Researcher: A phenylalanine set among methionines marks this site on an SCP2 domain-containing protein from Pseudomonadota.

The target is: MPSATDLIQQLPTAFDAAAAAGTECTIQFNVSEPMHLLIRNGHCEAKRGSAASPDVSLTMDDADFVALMTGELNGMSAFMTGKLTVDGDLMLAQRLTQWFEAGKLG

The starting minibinder is: SNFFARNGGGLAEYLKKKKVFKKMVELAKRVAEEGDEEALKELNKLINTPDYKELVEARKQVRKEAKSPEEAKERGLEFAKEVLKEQ

Folding the sequences together gives this model.
């Protein structure tokens, strides 16, 4: 199984710029080694560490994050059971799931 | 084990956390099952309230007492199952 860090670093290669058209945002992943995505101008970059002012922060254990990204764990179910904590713009978090092709991860 | 007994804070604090959690689940289900955009807006507001953040911190504390990542996950599920059974 790829690590949470590996999957986050792969997100730019799975990014669907057309699905995210016109969106500029910063997404924080609070996993064991925090990382964030910068999305702007149809481009997605993965960076290490914590962003200063993320639009949304997603907090999960690494194993649960990997399961979420590979489609083994349903996002709303993870949210309801407390496996996923969302801070900030939940509406952005919902749209995020549509911007990345799960088949290109892993 | 009984999440209520371990978290302390008395009956009033327990009932507040339970009410906040149930409201979150109700809204999340309407979003997931019906695509209810107004429920999503309400959920977005709820998760940014102090009451919801206190619930989140309480859940984190219960998981922190776990001996392993697997036990932490089981403790988180125990709380959710306990509250959801009362629906």
């Amino acid at each position: 199984m790829p690590s949470a860090t590996d999957l986050i670093q792969q997100l730019p290669t799975a990014f669907d710029a057309a699905a995210a058209a016109g969106t500029e945002c910063t997404i924080q992943f609070n996993v064991s080694e925090p990382m964030h995505l910068l999305i702007r101008n149809g481009h997605c970059e993965a960076k290490r560490g914590s962003a200063a002012s993320p639009d949304v922060s997603l907090t999960m254990d690494d194993a649960d994050f990997v399961a979420l990204m590979t489609g083994e764990l349903n996002g709303m179910s993870a949210f309801m059971t407390g496996k996923l904590t969302v801070d900030g713009d939940l509406m952005l978090a919902q749209r995020l799931t549509q911007w990345f092709e799960a088949g290109k991860l892993g | 084990s009984n999440f209520f007994a371990r978290n302390g804070g008395g009956l009033a604090e327990y009932l507040k956390k339970k009410k906040v959690f149930k409201k979150m689940v109700e809204l999340a289900k309407r979003v997931a099952e019906e695509g209810d955009e107004e429920a999503l807006k309400e959920l977005n507001k709820l998760i940014n309230t102090p009451d919801y953040k206190e619930l989140v911190e309480a859940r984190k504390q219960v998981r922190k007492e776990a001996k392993s990542p697997e036990e932490a996950k089981e403790r988180g599920l125990e709380f959710a199952k306990e509250v959801l059974k009362e629906q």

How do they meet?

Modeller: Binder helices 2 and 3 cover that residue, target Phe79, and nearby Met76, Met80, Leu90 and Met91. Helices 4 and 5 reach a more polar edge. Every structure and binding outcome here is computed, not measured.

Researcher: Call the best design so far the incumbent. How is affinity affected by editing binder leucine 40 to phenylalanine, isoleucine 47 to serine, valine 56 to isoleucine and lysine 73 to aspartate? On the target, these positions respectively touch Leu90, Met91 and Gln94; Phe79 and Val86; Thr85; and Asp64.

Modeller: Predicted affinity falls sharply, and no reliable pose emerges. Serine may give up hydrophobic packing and aspartate may repel target Asp64, but neither edit is isolated.

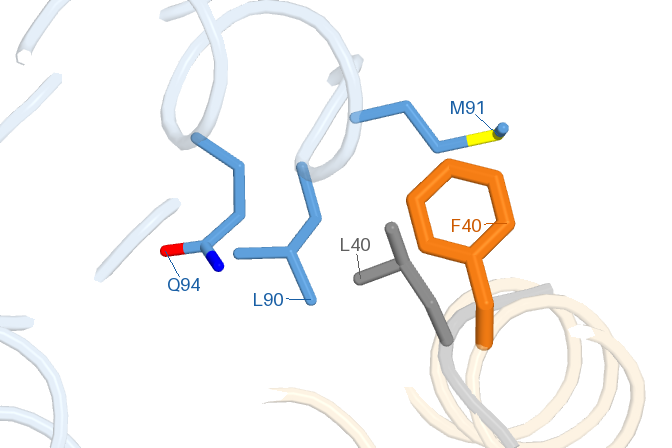
Leucine 40 to phenylalanine, overlaid on the earlier pose, with the old side chain gray, the new orange, and target Leu90, Met91 and Gln94 blue. Only one of the repeated predictions is pictured each time, with dashes for its possible hydrogen bonds; the discussion ignores those that don't recur across predictions.

Researcher: Do alanine 28 to tryptophan and arginine 59 to threonine help or hurt? The alanine sits against target Met76, Phe79 and Met80; the arginine grazes target Gly82 and Thr85.

Modeller: Together they are a severe predicted liability, leaving the binder's placement uncertain. Tryptophan may be too large for the alanine's space.

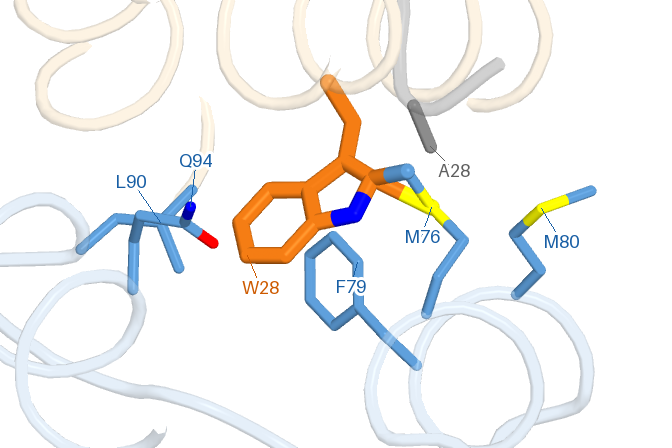
Alanine 28 to tryptophan, with target Met76, Phe79 and Met80.

Researcher: Is binding better or worse with alanine 28 to leucine, lysine 29 to glycine, leucine 43 to tyrosine and arginine 59 to glycine? Binder Lys29 touches target Met80, and Leu43 meets target Phe79 and Leu90.

Modeller: Far worse, by prediction, with no dependable pose. The larger side chains could crowd the interface, while glycines could loosen the helices.

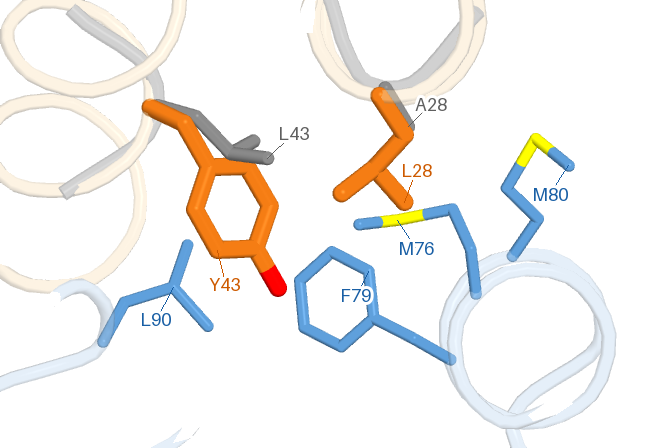
Alanine 28 to leucine and leucine 43 to tyrosine, overlaid on the earlier pose by target Phe79, Met80 and Leu90.

Researcher: What does leucine 43 to phenylalanine do alone, at that same contact on helix 3?

Modeller: It greatly lowers predicted affinity, and the arrangement is unresolved. Both side chains are hydrophobic, so shape or size probably matters here.

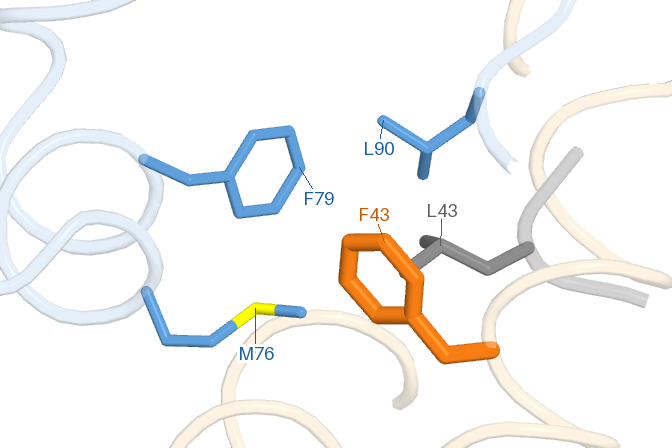
Leucine 43 to phenylalanine, with target Met76, Phe79 and Leu90.

Researcher: Are alanine 32 to leucine, leucine 43 to alanine, valine 56 to methionine and arginine 59 to lysine an improvement or a liability? Binder Ala32 rests against target Met76.

Modeller: A major predicted liability, with no trustworthy contacts. Shrinking binder Leu43 may leave a cavity, though the other edits could contribute.

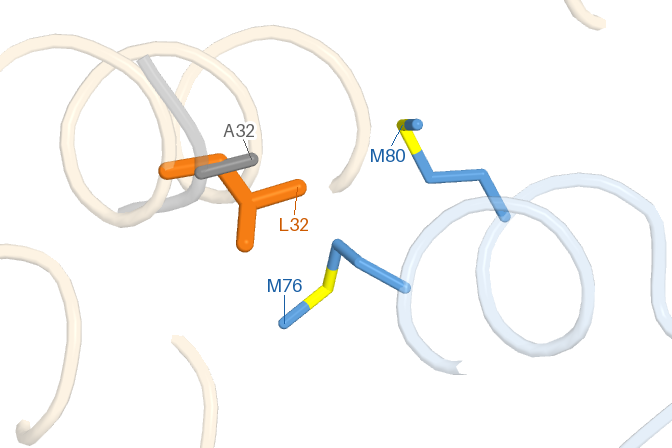
Alanine 32 to leucine, overlaid on the earlier pose by target Met76 and Met80.

Researcher: Would a design with phenylalanine 21 to tyrosine and leucine 77 to glutamate bind better or worse? The phenylalanine brushes target Met80; the leucine lies against target Lys83.

Modeller: Better, by prediction, so it becomes the incumbent. Binder Tyr21 hydrogen-bonds to the backbone of target Met80, and Glu77 forms a salt bridge with target Lys83, though near the like-charged Asp64. Either new bond could explain the gain.

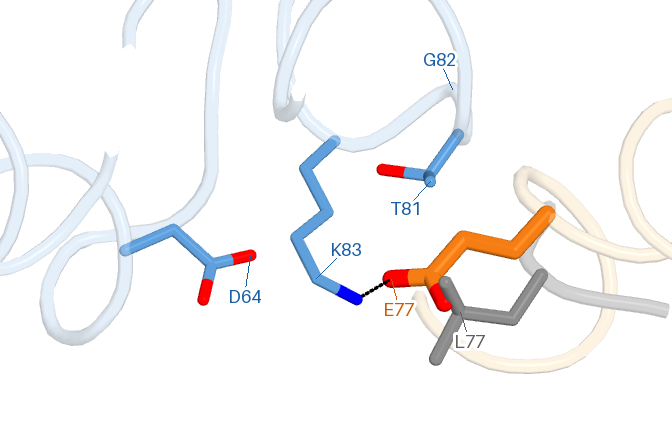
Leucine 77 to glutamate near target Asp64 and Lys83, with the old binder overlaid on the new pose.

Researcher: How does asparagine 44 to glutamate change affinity? The asparagine touches target Leu90 and Met91, hydrogen-bonding to the Leu90 backbone.

Modeller: Predicted affinity drops. Glutamate bonds to the backbone of target Met91 instead, and sits near target Asp89, which probably repels it.

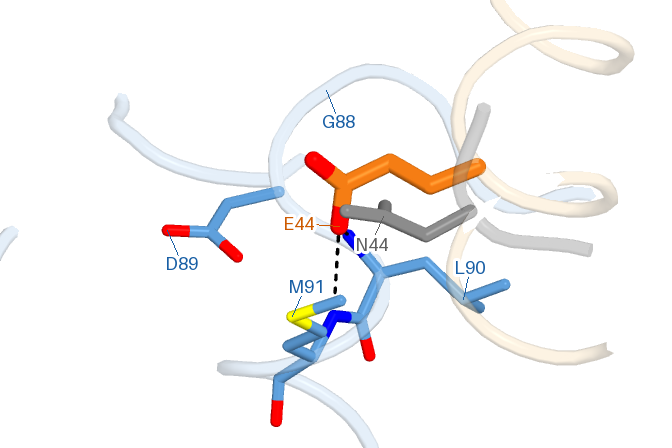
Asparagine 44 to glutamate, with target Asp89, Leu90 and Met91.

Researcher: Do tyrosine 21 to aspartate, lysine 73 to isoleucine, glutamate 74 to lysine and glutamate 77 to leucine help or hurt? Binder Tyr21 and Glu77 make those new bonds, Lys73 pairs with target Asp61 and Asp64, and binder Glu74 has no lasting contact.

Modeller: They badly hurt predicted binding, and no credible pose remains. Removing the hydrogen bond and salt bridges together is a plausible cause.

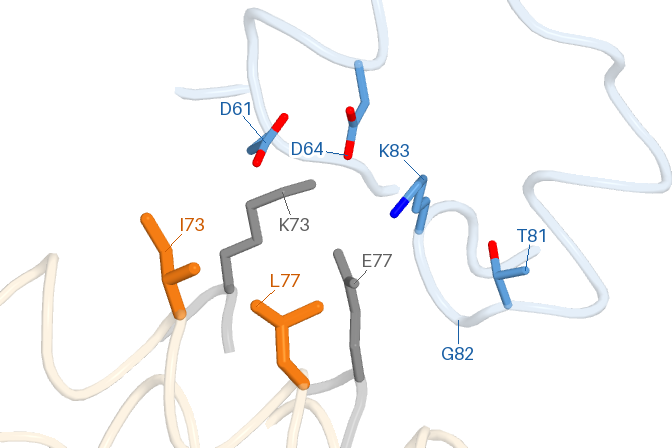
Glutamate 77 to leucine and lysine 73 to isoleucine, overlaid on the earlier pose by target Asp61, Asp64 and Lys83.

Researcher: Is binding better or worse with tyrosine 21 to phenylalanine, leucine 43 to valine, asparagine 44 to leucine and alanine 80 to leucine? Binder Ala80 touches target Thr81, and Leu43 now also reaches target Met76.

Modeller: Much worse, by prediction, without a settled pose. The new side chains at 21 and 44 cannot hydrogen-bond, which may explain part of it.

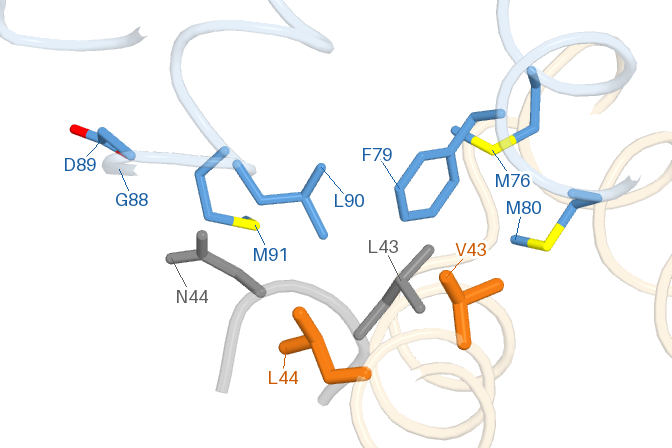
Leucine 43 to valine and asparagine 44 to leucine, with target Phe79, Leu90 and Met91.

Researcher: What happens to affinity with alanine 28 to valine, alanine 32 to tryptophan, lysine 73 to arginine and alanine 80 to leucine? The alanines touch target Met80, Met76 and Thr81 respectively; the lysine bridges target Asp61 and Asp64.

Modeller: Computed affinity falls steeply. The alanines' replacements still touch the target, but binder Arg73 has no stable partner, Lys29 leaves target Met80, and binder Ile47 leaves target Phe79. The added bulk may shift the binder.

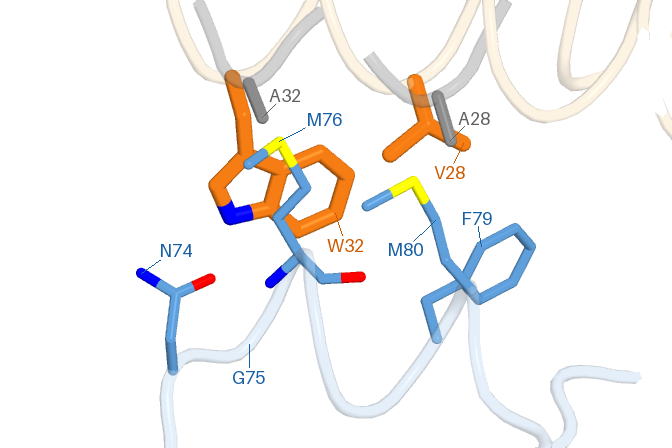
Alanine 28 to valine and alanine 32 to tryptophan, with target Gly75, Met76, Phe79 and Met80.

Researcher: Is tyrosine 21 to isoleucine a benefit or a liability? The tyrosine bonds to the backbone of target Met80.

Modeller: A predicted liability. Isoleucine makes no lasting contact, and binder Glu77 loses its salt bridge. This suggests that tyrosine's reach and hydroxyl are useful.

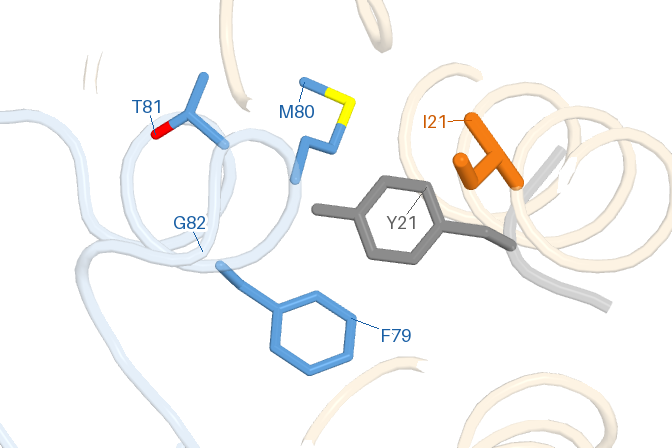
Tyrosine 21 to isoleucine, with target Met80 and Gly82.

Researcher: Does alanine 80 to threonine, on helix 5 against target Thr81, give better or worse binding?

Modeller: Better, by prediction, and the edit is kept. Threonine retains that contact, while binder Arg63 gains a salt bridge to target Asp61 and binder Glu77 loses its own. Both shifts also accompany the weaker Ile21 design, so the contacts don't fully explain the gain.

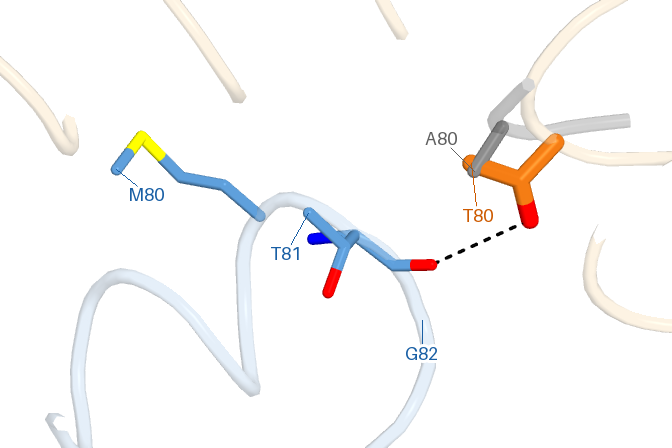
Alanine 80 to threonine, with target Met80, Thr81 and Gly82.

Researcher: How do alanine 5 to lysine, lysine 17 to alanine, leucine 55 to methionine and lysine 73 to arginine change affinity? Only Lys73 steadily meets the target, pairing with its Asp64 near its Lys83.

Modeller: Predicted affinity rises, and all four join the incumbent. Arginine keeps the same partners, and the others still make no lasting contact. Binder Tyr21 adds packing against target Met80 and a bond to the Gly82 backbone, while binder Val56 meets target Thr85. The binder may seat better, but no single edit can take credit.

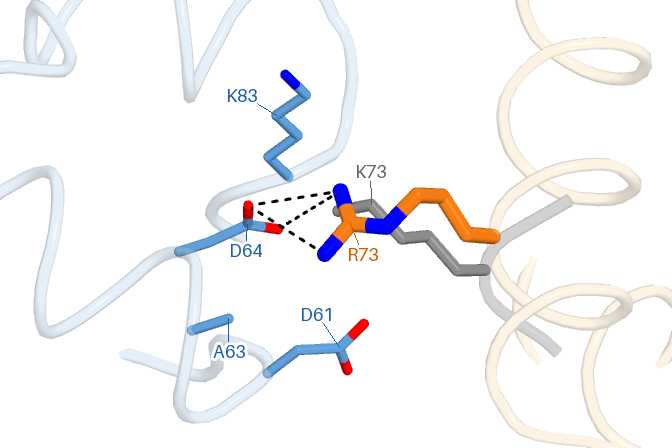
Lysine 73 to arginine, with target Asp64 and Lys83.

Researcher: Do lysine 5 to alanine, lysine 18 to arginine, arginine 73 to lysine and threonine 80 to alanine help or hurt? The first two lack steady contacts, Arg73 pairs with target Asp64, and binder Thr80 now hydrogen-bonds to the backbone of target Thr81.

Modeller: They hurt predicted binding greatly. Lysine keeps the Asp64 bridge, but alanine cannot make threonine's bond. Binder Tyr21 and Arg59 lose packing and Arg63 loses its salt bridge, although Glu77 regains one. Those losses may add up.

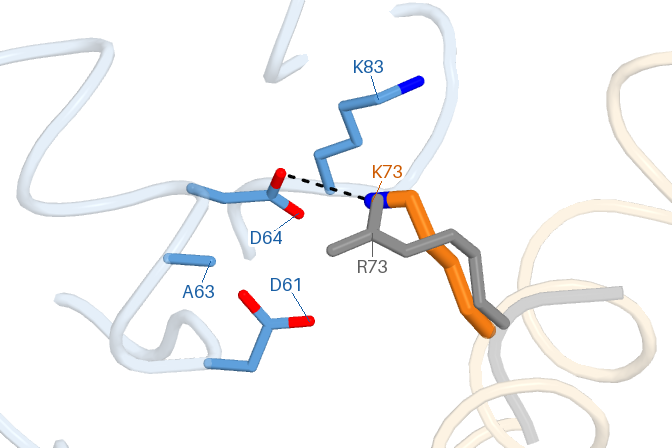
Arginine 73 to lysine, with target Asp61, Asp64 and Lys83.

Researcher: Is arginine 59 to glutamate better or worse than the incumbent? From helix 4, the arginine now lies against target Gly82 and hydrogen-bonds to target Thr85.

Modeller: Far worse in predicted binding. Glutamate holds neither contact, probably because it is shorter and cannot donate a hydrogen bond. A new bridge from binder Arg73 to target Asp61 doesn't compensate.

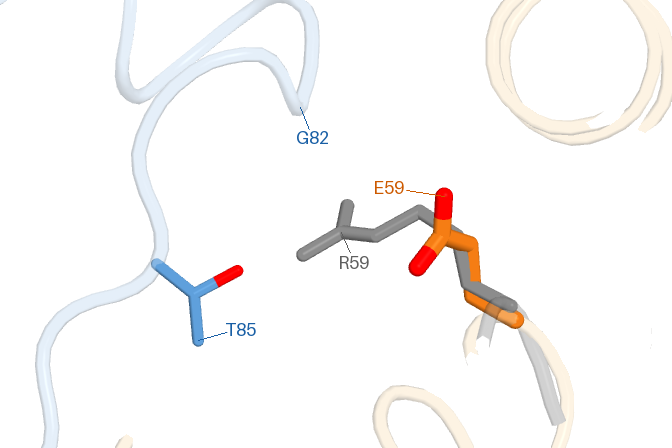
Arginine 59 to glutamate, with target Gly82 and Thr85.

Researcher: How is affinity affected by lysine 29 to valine, leucine 40 to valine, asparagine 44 to histidine and asparagine 48 to serine? The first three keep their starting contacts around target Met80, Leu90 and Met91; the fourth bonds to the backbone of target Gly88.

Modeller: Modelled affinity declines. Binder Val29 only skims target Met80, and Val40 retains just target Met91. Binder His44 bonds to target Gly88 instead of Leu90, while binder Ser48 loses contact. Shorter side chains probably cover the site less well.

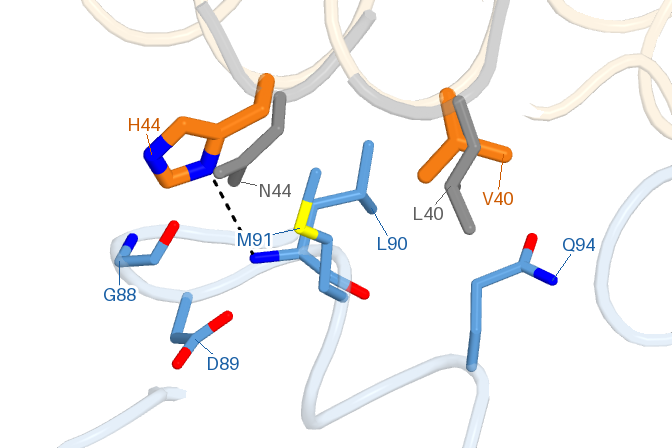
Asparagine 44 to histidine and leucine 40 to valine, with target Gly88, Leu90 and Met91.

Researcher: Which design is best overall?

Modeller: The incumbent carrying Lys5, Ala17, Tyr21, Met55, Arg73, Glu77 and Thr80. Its interface is confidently modelled, and it is predicted to bind far better than the start.

Its sequence is: SNFFKRNGGGLAEYLKAKKVYKKMVELAKRVAEEGDEEALKELNKLINTPDYKEMVEARKQVRKEAKSPEEARERGEEFTKEVLKEQ

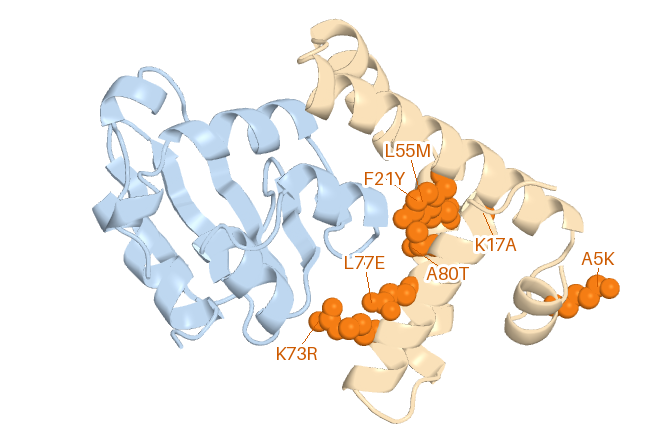
The final complex, with the target pale blue, the binder pale orange and side chains that differ from the start as orange spheres.

Researcher: What does this target want from a binder?

Modeller: The predictions favor closely fitted hydrophobic side chains over target Phe79, Leu90 and the methionines: binder Met24, Val31, Leu40, Leu43 and Ile47, with small alanines at 28 and 32. Around these, they favor hydrogen bonds to the target's backbone from binder Tyr21, Asn44, Asn48 and Thr80, and a long donor, Arg59, reaching target Thr85. Positively charged binder Lys53, Arg63 and Arg73 pair with target Asp87, Asp61 and Asp64 respectively.

Single edits argue against phenylalanine at binder position 43, isoleucine at 21, and glutamate at 44 or 59. Extra bulk at 28 or 32 and leucine at 80 also look unfavorable in the predictions, though that evidence comes only from combined edits.